Researcher: The target is an anti-sigma factor antagonist from Planctomycetia, possibly a single domain of it.

Target sequence: MSSYQHFEVSESGDVSIVNFKSDRIMEADMIDELGGELIQLADTDTSKVLLDFSNIAFLSSAALSRLIVMHKHCLANTVSLKLSGMTSDIEKVFTVTRLNTLFDIHAEQAGALASF

Starting minibinder: SEEEEEEEEEELLEFALSILMELLKDYEMFSARELRRLAKEIKRILRENPKSKKIRKQAKRVLKTIDELMEEKLKQER

The two are predicted to dock like this:
């Protein structure tokens, strides 16, 4: 029973697409559970994961920490990880923090999918 | 407004630098290579913000922390 509390997974070809259920990823318990679920997804038979941020209006520093943990986990397990669909405000958080240099970020889902 | 956008951009940069400081508290968060990449970006922030004393102070603090972490990781790698 692969059912996630904090996101839904859809498939496009061999890519697992993550759609977050909440527009704000800021509460400590939520972030811990979300982080664990992302790692659980990366430990399945998937080799390609796309995180879709189109529903996200706010990310805390703790949420960013969990994304970095997932990124490192994907690298260690040969899982290709891409991010897409950020609003301009979310994109600015990554750009200003320079975290955009650590992640493979695409403006739109279609572009990210094409790049796998 | 233009003034409002400029204030929001500076406020966002301050927030981002505080985020980086929080993330850097975890010694294992970034590899030496990732720290080197971040250091280059922080130096760019310093060059692009010559007049903001607050941003420059925050950026220098982040850069010092990055340099200390890189030095420590290089010693362990020998």
């Amino acid at each position: 029973m692969s059912s996630y509390q904090h996101f839904e997974v859809s498939e496009s070809g061999d890519v697992s697409i993550v759609n977050f259920k909440s527009d704000r990823i800021m509460e400590a318990d939520m972030i811990d559970e979300l982080g664990g679920e992302l790692i659980q997804l990366a430990d399945t038979d998937t080799s390609k994961v796309l995180l879709d941020f189109s529903n996200i209006a706010f990310l805390s520093s703790a949420a960013l920490s969990r994304l970095i943990v997932m990124h490192k986990h994907c690298l260690a397990n040969t899982v290709s990880l891409k991010l897409s669909g950020m609003t301009s405000d979310i994109e600015k958080v990554f750009t200003v923090t320079r975290l955009n240099t650590l992640f493979d970020i695409h403006a739109e889902q279609a572009g990210a999918l094409a790049s796998f | 407004s233009e003034e409002e956008e400029e204030e929001e951009e500076e406020e966002l940069l301050e927030f981002a630098l505080s985020i980086l400081m929080e993330l850097l508290k975890d010694y294992e968060m970034f590899s030496a290579r990732e720290l080197r990449r971040l250091a280059k970006e922080i130096k760019r922030i310093l060059r692009e913000n010559p007049k903001s004393k607050k941003i420059r102070k925050q950026a220098k603090r982040v850069l010092k922390t990055i340099d200390e972490l890189m030095e420590e990781k290089l010693k362990q790698e020998r």

Modeller: All structures and binding outcomes here are computed, not measured.

Researcher: The starting binder has no reliable placement, so the contacts of Glu34, in its second helix, are unknown. What would you anticipate from E34D?

Modeller: A predicted decline. This variant can't be placed reliably either, so contacts offer no explanation.

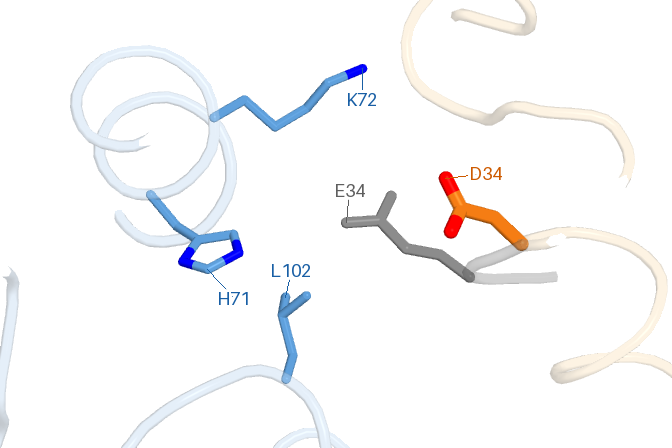
E34D near the target's His71, Lys72 and Leu102, with old side chains gray, new ones orange and target residues blue. In every panel, a dashed line is a polar contact in that particular model; the text follows the consensus of the predictions, so the two can differ.

Researcher: Still on the starting binder, do F15H and E22D in the first helix, with L38A in the second, strengthen its hold?

Modeller: Yes, predicted binding rises greatly, making this the current lead. His15 rests against the target's Phe58 and hydrogen-bonds to its Leu59 backbone. Asp22 hydrogen-bonds to the target's Ser61, and Ala38 grazes its Arg98. Those directional bonds may fix the first helix in place, though no change can be credited alone.

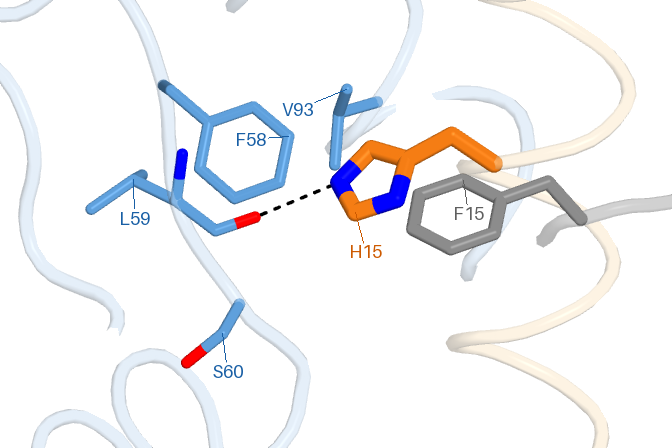
F15H with the target's Phe58, Leu59, Ser60 and Val93.

Researcher: In the first helix, Leu12 lies against the target's Asp89 and Lys92, and Leu13 brushes its Val96. Is binding worse or better with L12A and L13Q?

Modeller: Much worse in the prediction, and the placement becomes uncertain. Removing both leucines may strip away needed nonpolar surface.

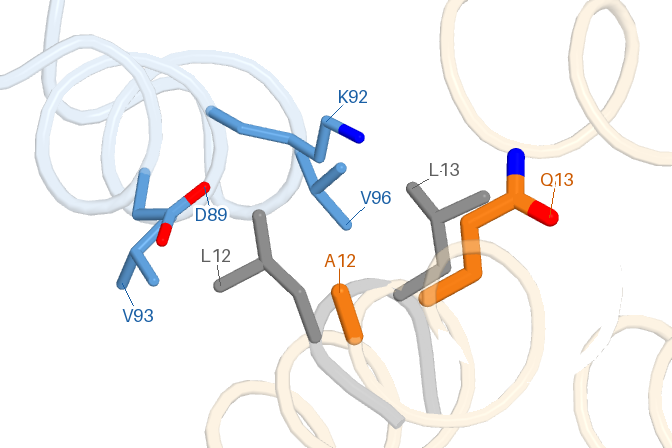
L12A and L13Q with the target's Asp89, Lys92 and Val96.

Researcher: Further along that helix, Ile19 meets the target's Ser61, Leu64 and Thr97. Suppose I19Y were introduced?

Modeller: Binding is expected to weaken sharply. No dependable arrangement emerges, perhaps because the ring is too large for this space.

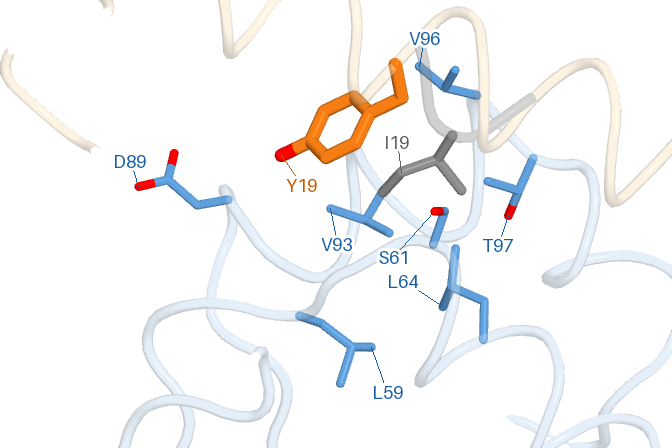
I19Y with the target's Ser61, Leu64 and Thr97.

Researcher: What verdict would you give L12I with L23V? Leu12 contacts the target's Asp89 and Lys92, and Leu23, in the same helix, its Leu99.

Modeller: Strongly unfavourable, as modelled, with no trustworthy placement. Both replacements branch near the backbone, which suits helices less well and could spoil the fit at either site.

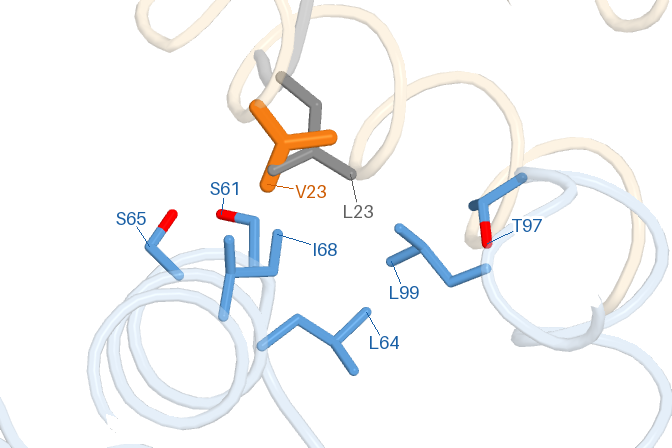
L23V with the target's Ser65, Thr97 and Leu99.

Researcher: Ser18 in the first helix has no consistent target contact, and Arg37 in the second skims the target's Arg98. With S18A and R37K, is binding tighter, looser or the same?

Modeller: About the same, computationally, so neither is kept. Ala18 stays clear of the target, and Lys37 preserves the charge and the glancing contact.

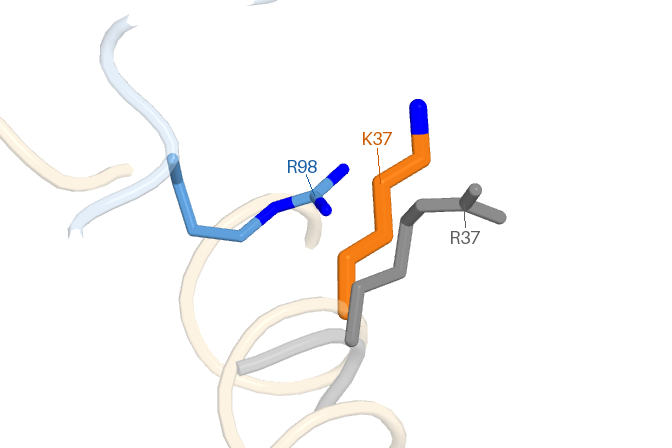
R37K with the target's Arg98.

Researcher: Phe30, in the binder's loop, only just reaches the target's Thr97. What would you expect from F30Y?

Modeller: A large predicted improvement, and this becomes the current lead. Tyr30 hydrogen-bonds to the target's Thr97 backbone and leans on its Arg98. The binder's Met29 gains contact with the target's Leu99, while its Ile45 leaves the target's Val96. The added hydroxyl probably anchors the loop.

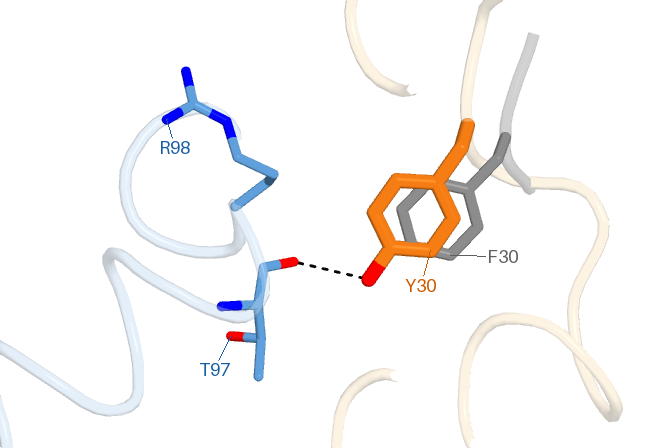
F30Y with the target's Thr97 and Arg98.

Researcher: His15 engages the target's Phe58 and Leu59, Leu20 its Thr97, and Ala38 its Arg98. Do H15F, L20H and A38D strengthen binding?

Modeller: No, predicted binding weakens, and the binder sits differently. Phe15 lies against the target's Ser60, Ser61, Leu64, Val93 and Thr97, while His20 and Asp38 have no lasting contacts. Losing the histidine's hydrogen bond may contribute to the shift.

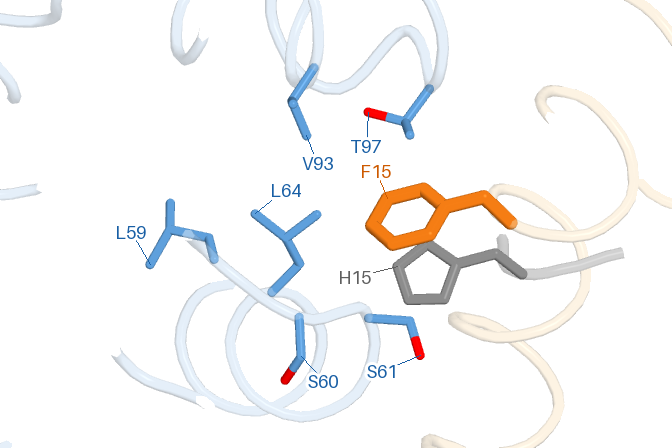
H15F, with the old binder laid onto the new pose, near the target's Ser61, Leu64 and Val93.

Researcher: Asp22 hydrogen-bonds to the target's Ser61, and Leu23 touches its Thr97 and Leu99. Worse or better with D22Y and L23M?

Modeller: Far worse, by prediction. Tyr22 touches that serine without the hydrogen bond, and Met23 keeps the leucine's partners, but the binder's Met29 loses the target's Leu99. The missing bond is a plausible cause, though the changes aren't separated.

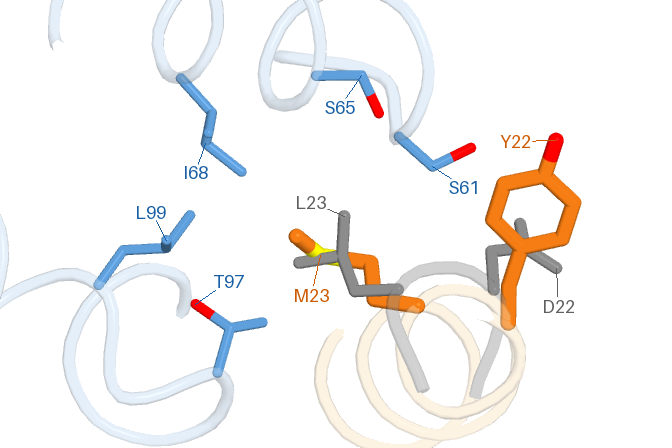
L23M and D22Y with the target's Ser61, Thr97 and Leu99.

Researcher: Ile19 contacts the target's Ser61, Leu64 and Thr97. Glu34 forms a salt bridge with the target's Arg98, which Arg37 also touches despite their like charge. What would I19V, E34S and R37V do?

Modeller: They are predicted to weaken binding. Val19 keeps the same neighbours and Val37 still meets that arginine, but Ser34 only grazes it. The lost bridge might matter, or valine's poor helix preference.

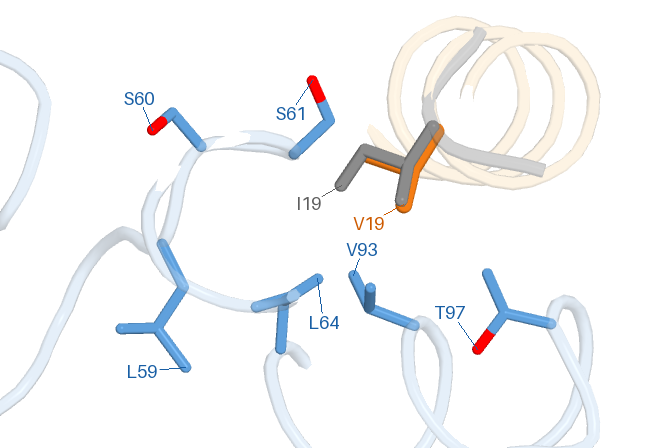
I19V with the target's Ser61, Leu64 and Thr97.

Researcher: Tyr30 bonds to the target's Thr97 backbone and rests on its Arg98. Your verdict on Y30K?

Modeller: Very unfavourable in the model. Lys30 finds no stable partner. The binder's Tyr27 and Met29 lose their contacts with the target's Ser65, Ile68 and Leu99, although its Ile45 regains the target's Val96. A flexible positive chain seems a poor substitute for a ring beside arginine.

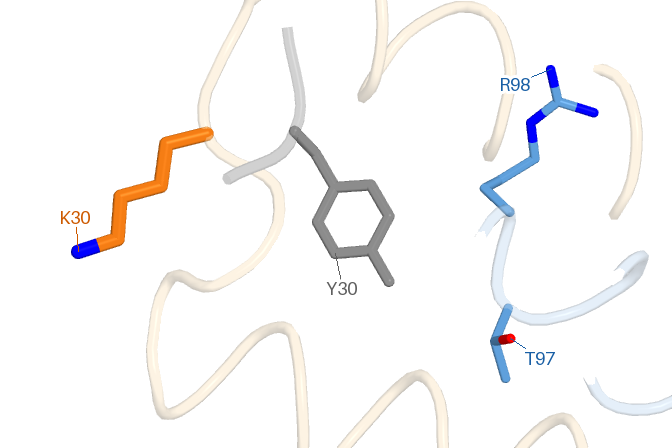
Y30K with the target's Thr97 and Arg98.

Researcher: Leu12 sits against the target's Asp89 and Lys92. Tighter, looser or the same with L12E?

Modeller: Predicted to be much looser. Glu12 forms a salt bridge with that lysine but also approaches the negative aspartate. The binder's Ile19 gains the target's Val93, while its Leu23, Met29 and Tyr30 lose contacts with the target's Leu99 or Arg98. Repulsion and lost nonpolar contact probably outweigh the bridge.

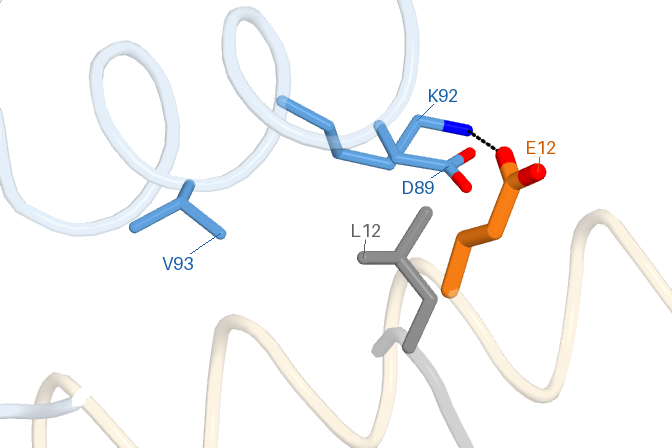
L12E with the target's Asp89 and Lys92.

Researcher: Leu17, in the first helix, brushes the target's Val96. What would you anticipate from L17V?

Modeller: Essentially no predicted difference, so it isn't adopted. Val17 makes the same faint contact, suggesting a peripheral position.

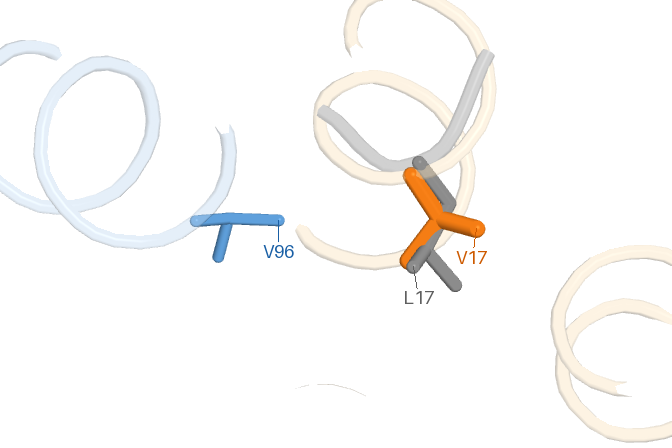
L17V with the target's Val96.

Researcher: Returning to Leu12, beside the target's Asp89 and Lys92, does L12N strengthen the hold?

Modeller: No, modelled binding weakens. Asn12 hydrogen-bonds to that aspartate's backbone, but the binder's Glu9 and Glu34 lose their salt bridges to the target's Lys92 and Arg98, respectively. Even between charged neighbours, leucine's nonpolar bulk appears more useful than a polar bond.

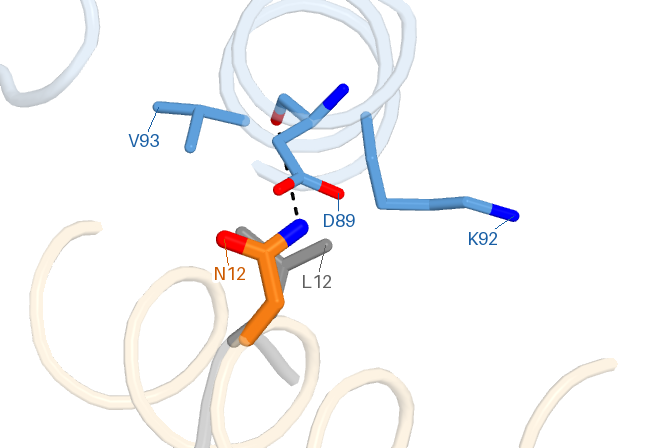
L12N with the target's Asp89 and Lys92.

Researcher: His15 bonds to the target's Leu59 backbone, and Leu23 meets its Thr97 and Leu99. Worse or better with H15F and L23I?

Modeller: Much worse, as computed. Phe15 touches the target's Phe58, Leu59 and Ser60 but cannot make the hydrogen bond. Ile23 trades the target's Thr97 for Ile68. The binder's Tyr27 and Met29 lose contacts and its Glu34 bridge disappears, while its Ile45 gains a contact. Either change could be responsible.

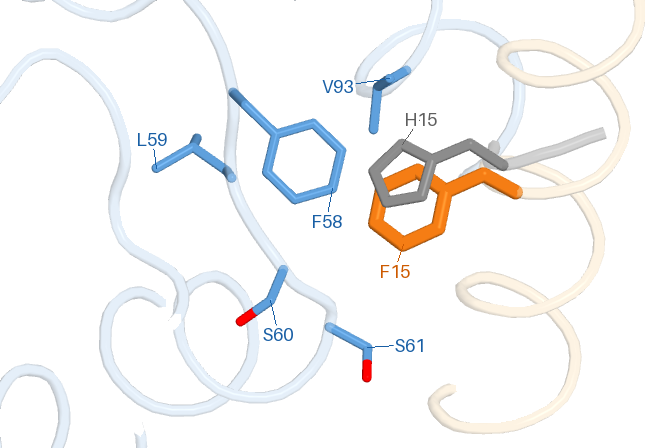
H15F with the target's Phe58, Leu59 and Ser60.

Researcher: Ile19 touches the target's Ser61, Leu64 and Thr97, and Arg37 adjoins its Arg98. Suppose I19A and R37K were introduced?

Modeller: Binding is predicted to improve, and both enter the current lead. Ala19 touches only that serine, and Lys37 remains beside the arginine. The binder's Glu34 gains a hydrogen bond to the target's Thr101, while its Tyr27 leaves the target's Ser65. Small, helix-friendly alanine may let the helix settle better. R37K appeared in a neutral variant earlier, which hints at I19A without isolating it.

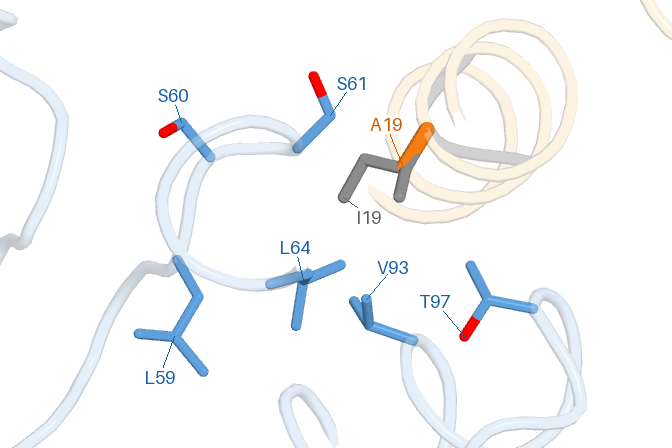
I19A with the target's Ser61, Leu64 and Thr97.

Researcher: Leu12 contacts the target's Asp89 and Lys92, Leu20 its Thr97, and Glu34 its Arg98 and Thr101. Your verdict on L12V, L20Y and E34D?

Modeller: Highly unfavourable for predicted binding. Val12 keeps its neighbours and Tyr20 extends to the target's Arg98, but Asp34 disengages. The binder's Leu13 loses the target's Lys92, while its Leu17 settles against the target's Val96. Tyr30 also loses the arginine, so Tyr20 may be displacing it, though the cause isn't isolated.

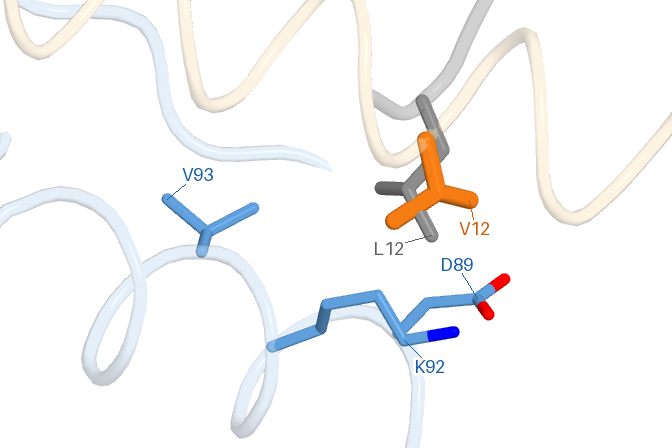
L12V with the target's Asp89, Lys92 and Val93.

Researcher: Glu34 has its salt bridge to the target's Arg98 and hydrogen bond to its Thr101. With E34D alone: tighter, looser or the same?

Modeller: About the same in the prediction, so Glu34 stays. The shorter Asp34 only grazes both partners, while the binder's Leu23 gains the target's Leu64. Those polar bonds seem dispensable here, which points toward L12V or L20Y for the previous drop.

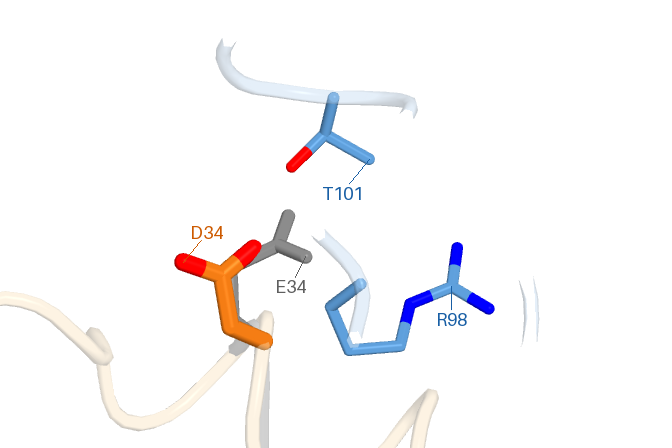
E34D with the target's Arg98 and Thr101.

Researcher: Which design comes out best overall?

Modeller: The one carrying F15H, I19A, E22D, F30Y, R37K and L38A. It has a confidently modelled interface and far better predicted binding than the start.

Final sequence: SEEEEEEEEEELLEHALSALMDLLKDYEMYSARELRKAAKEIKRILRENPKSKKIRKQAKRVLKTIDELMEEKLKQER

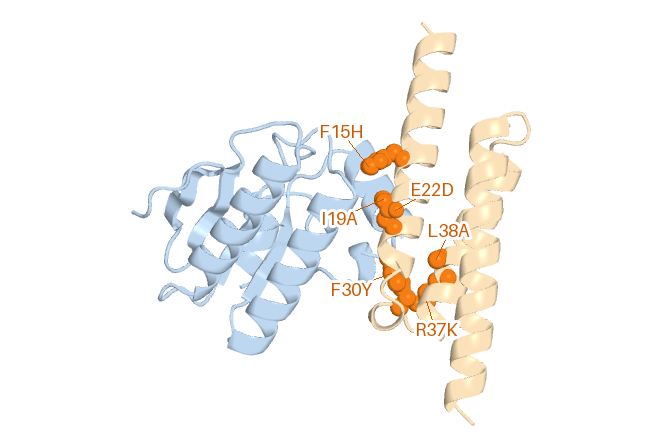
The final complex, with the target pale blue, the binder pale orange and side chains that differ from the start as orange spheres.

Researcher: What does this target want from a binder?

Modeller: The predictions favor a helix with nonpolar contacts and well-placed hydrogen bonds, supported by a loop tyrosine. The clearest single-change evidence is for Tyr30, at the target's Thr97 backbone and Arg98, and for Leu12, against its Asp89 and Lys92.

Combined changes support His15 at the target's Leu59 backbone, and Asp22 and a small Ala19 at its Ser61. They also favor keeping Leu20 and Leu23 around the target's Thr97 and Leu99. The binder's Ala16 covers the target's Val93 and Val96 but is never varied.

The predictions tolerate conservative swaps at binder positions 17, 18 and 37, and at 34 in the final design. They disfavor polar residues at 12, a bulky ring at 19 and lysine at 30.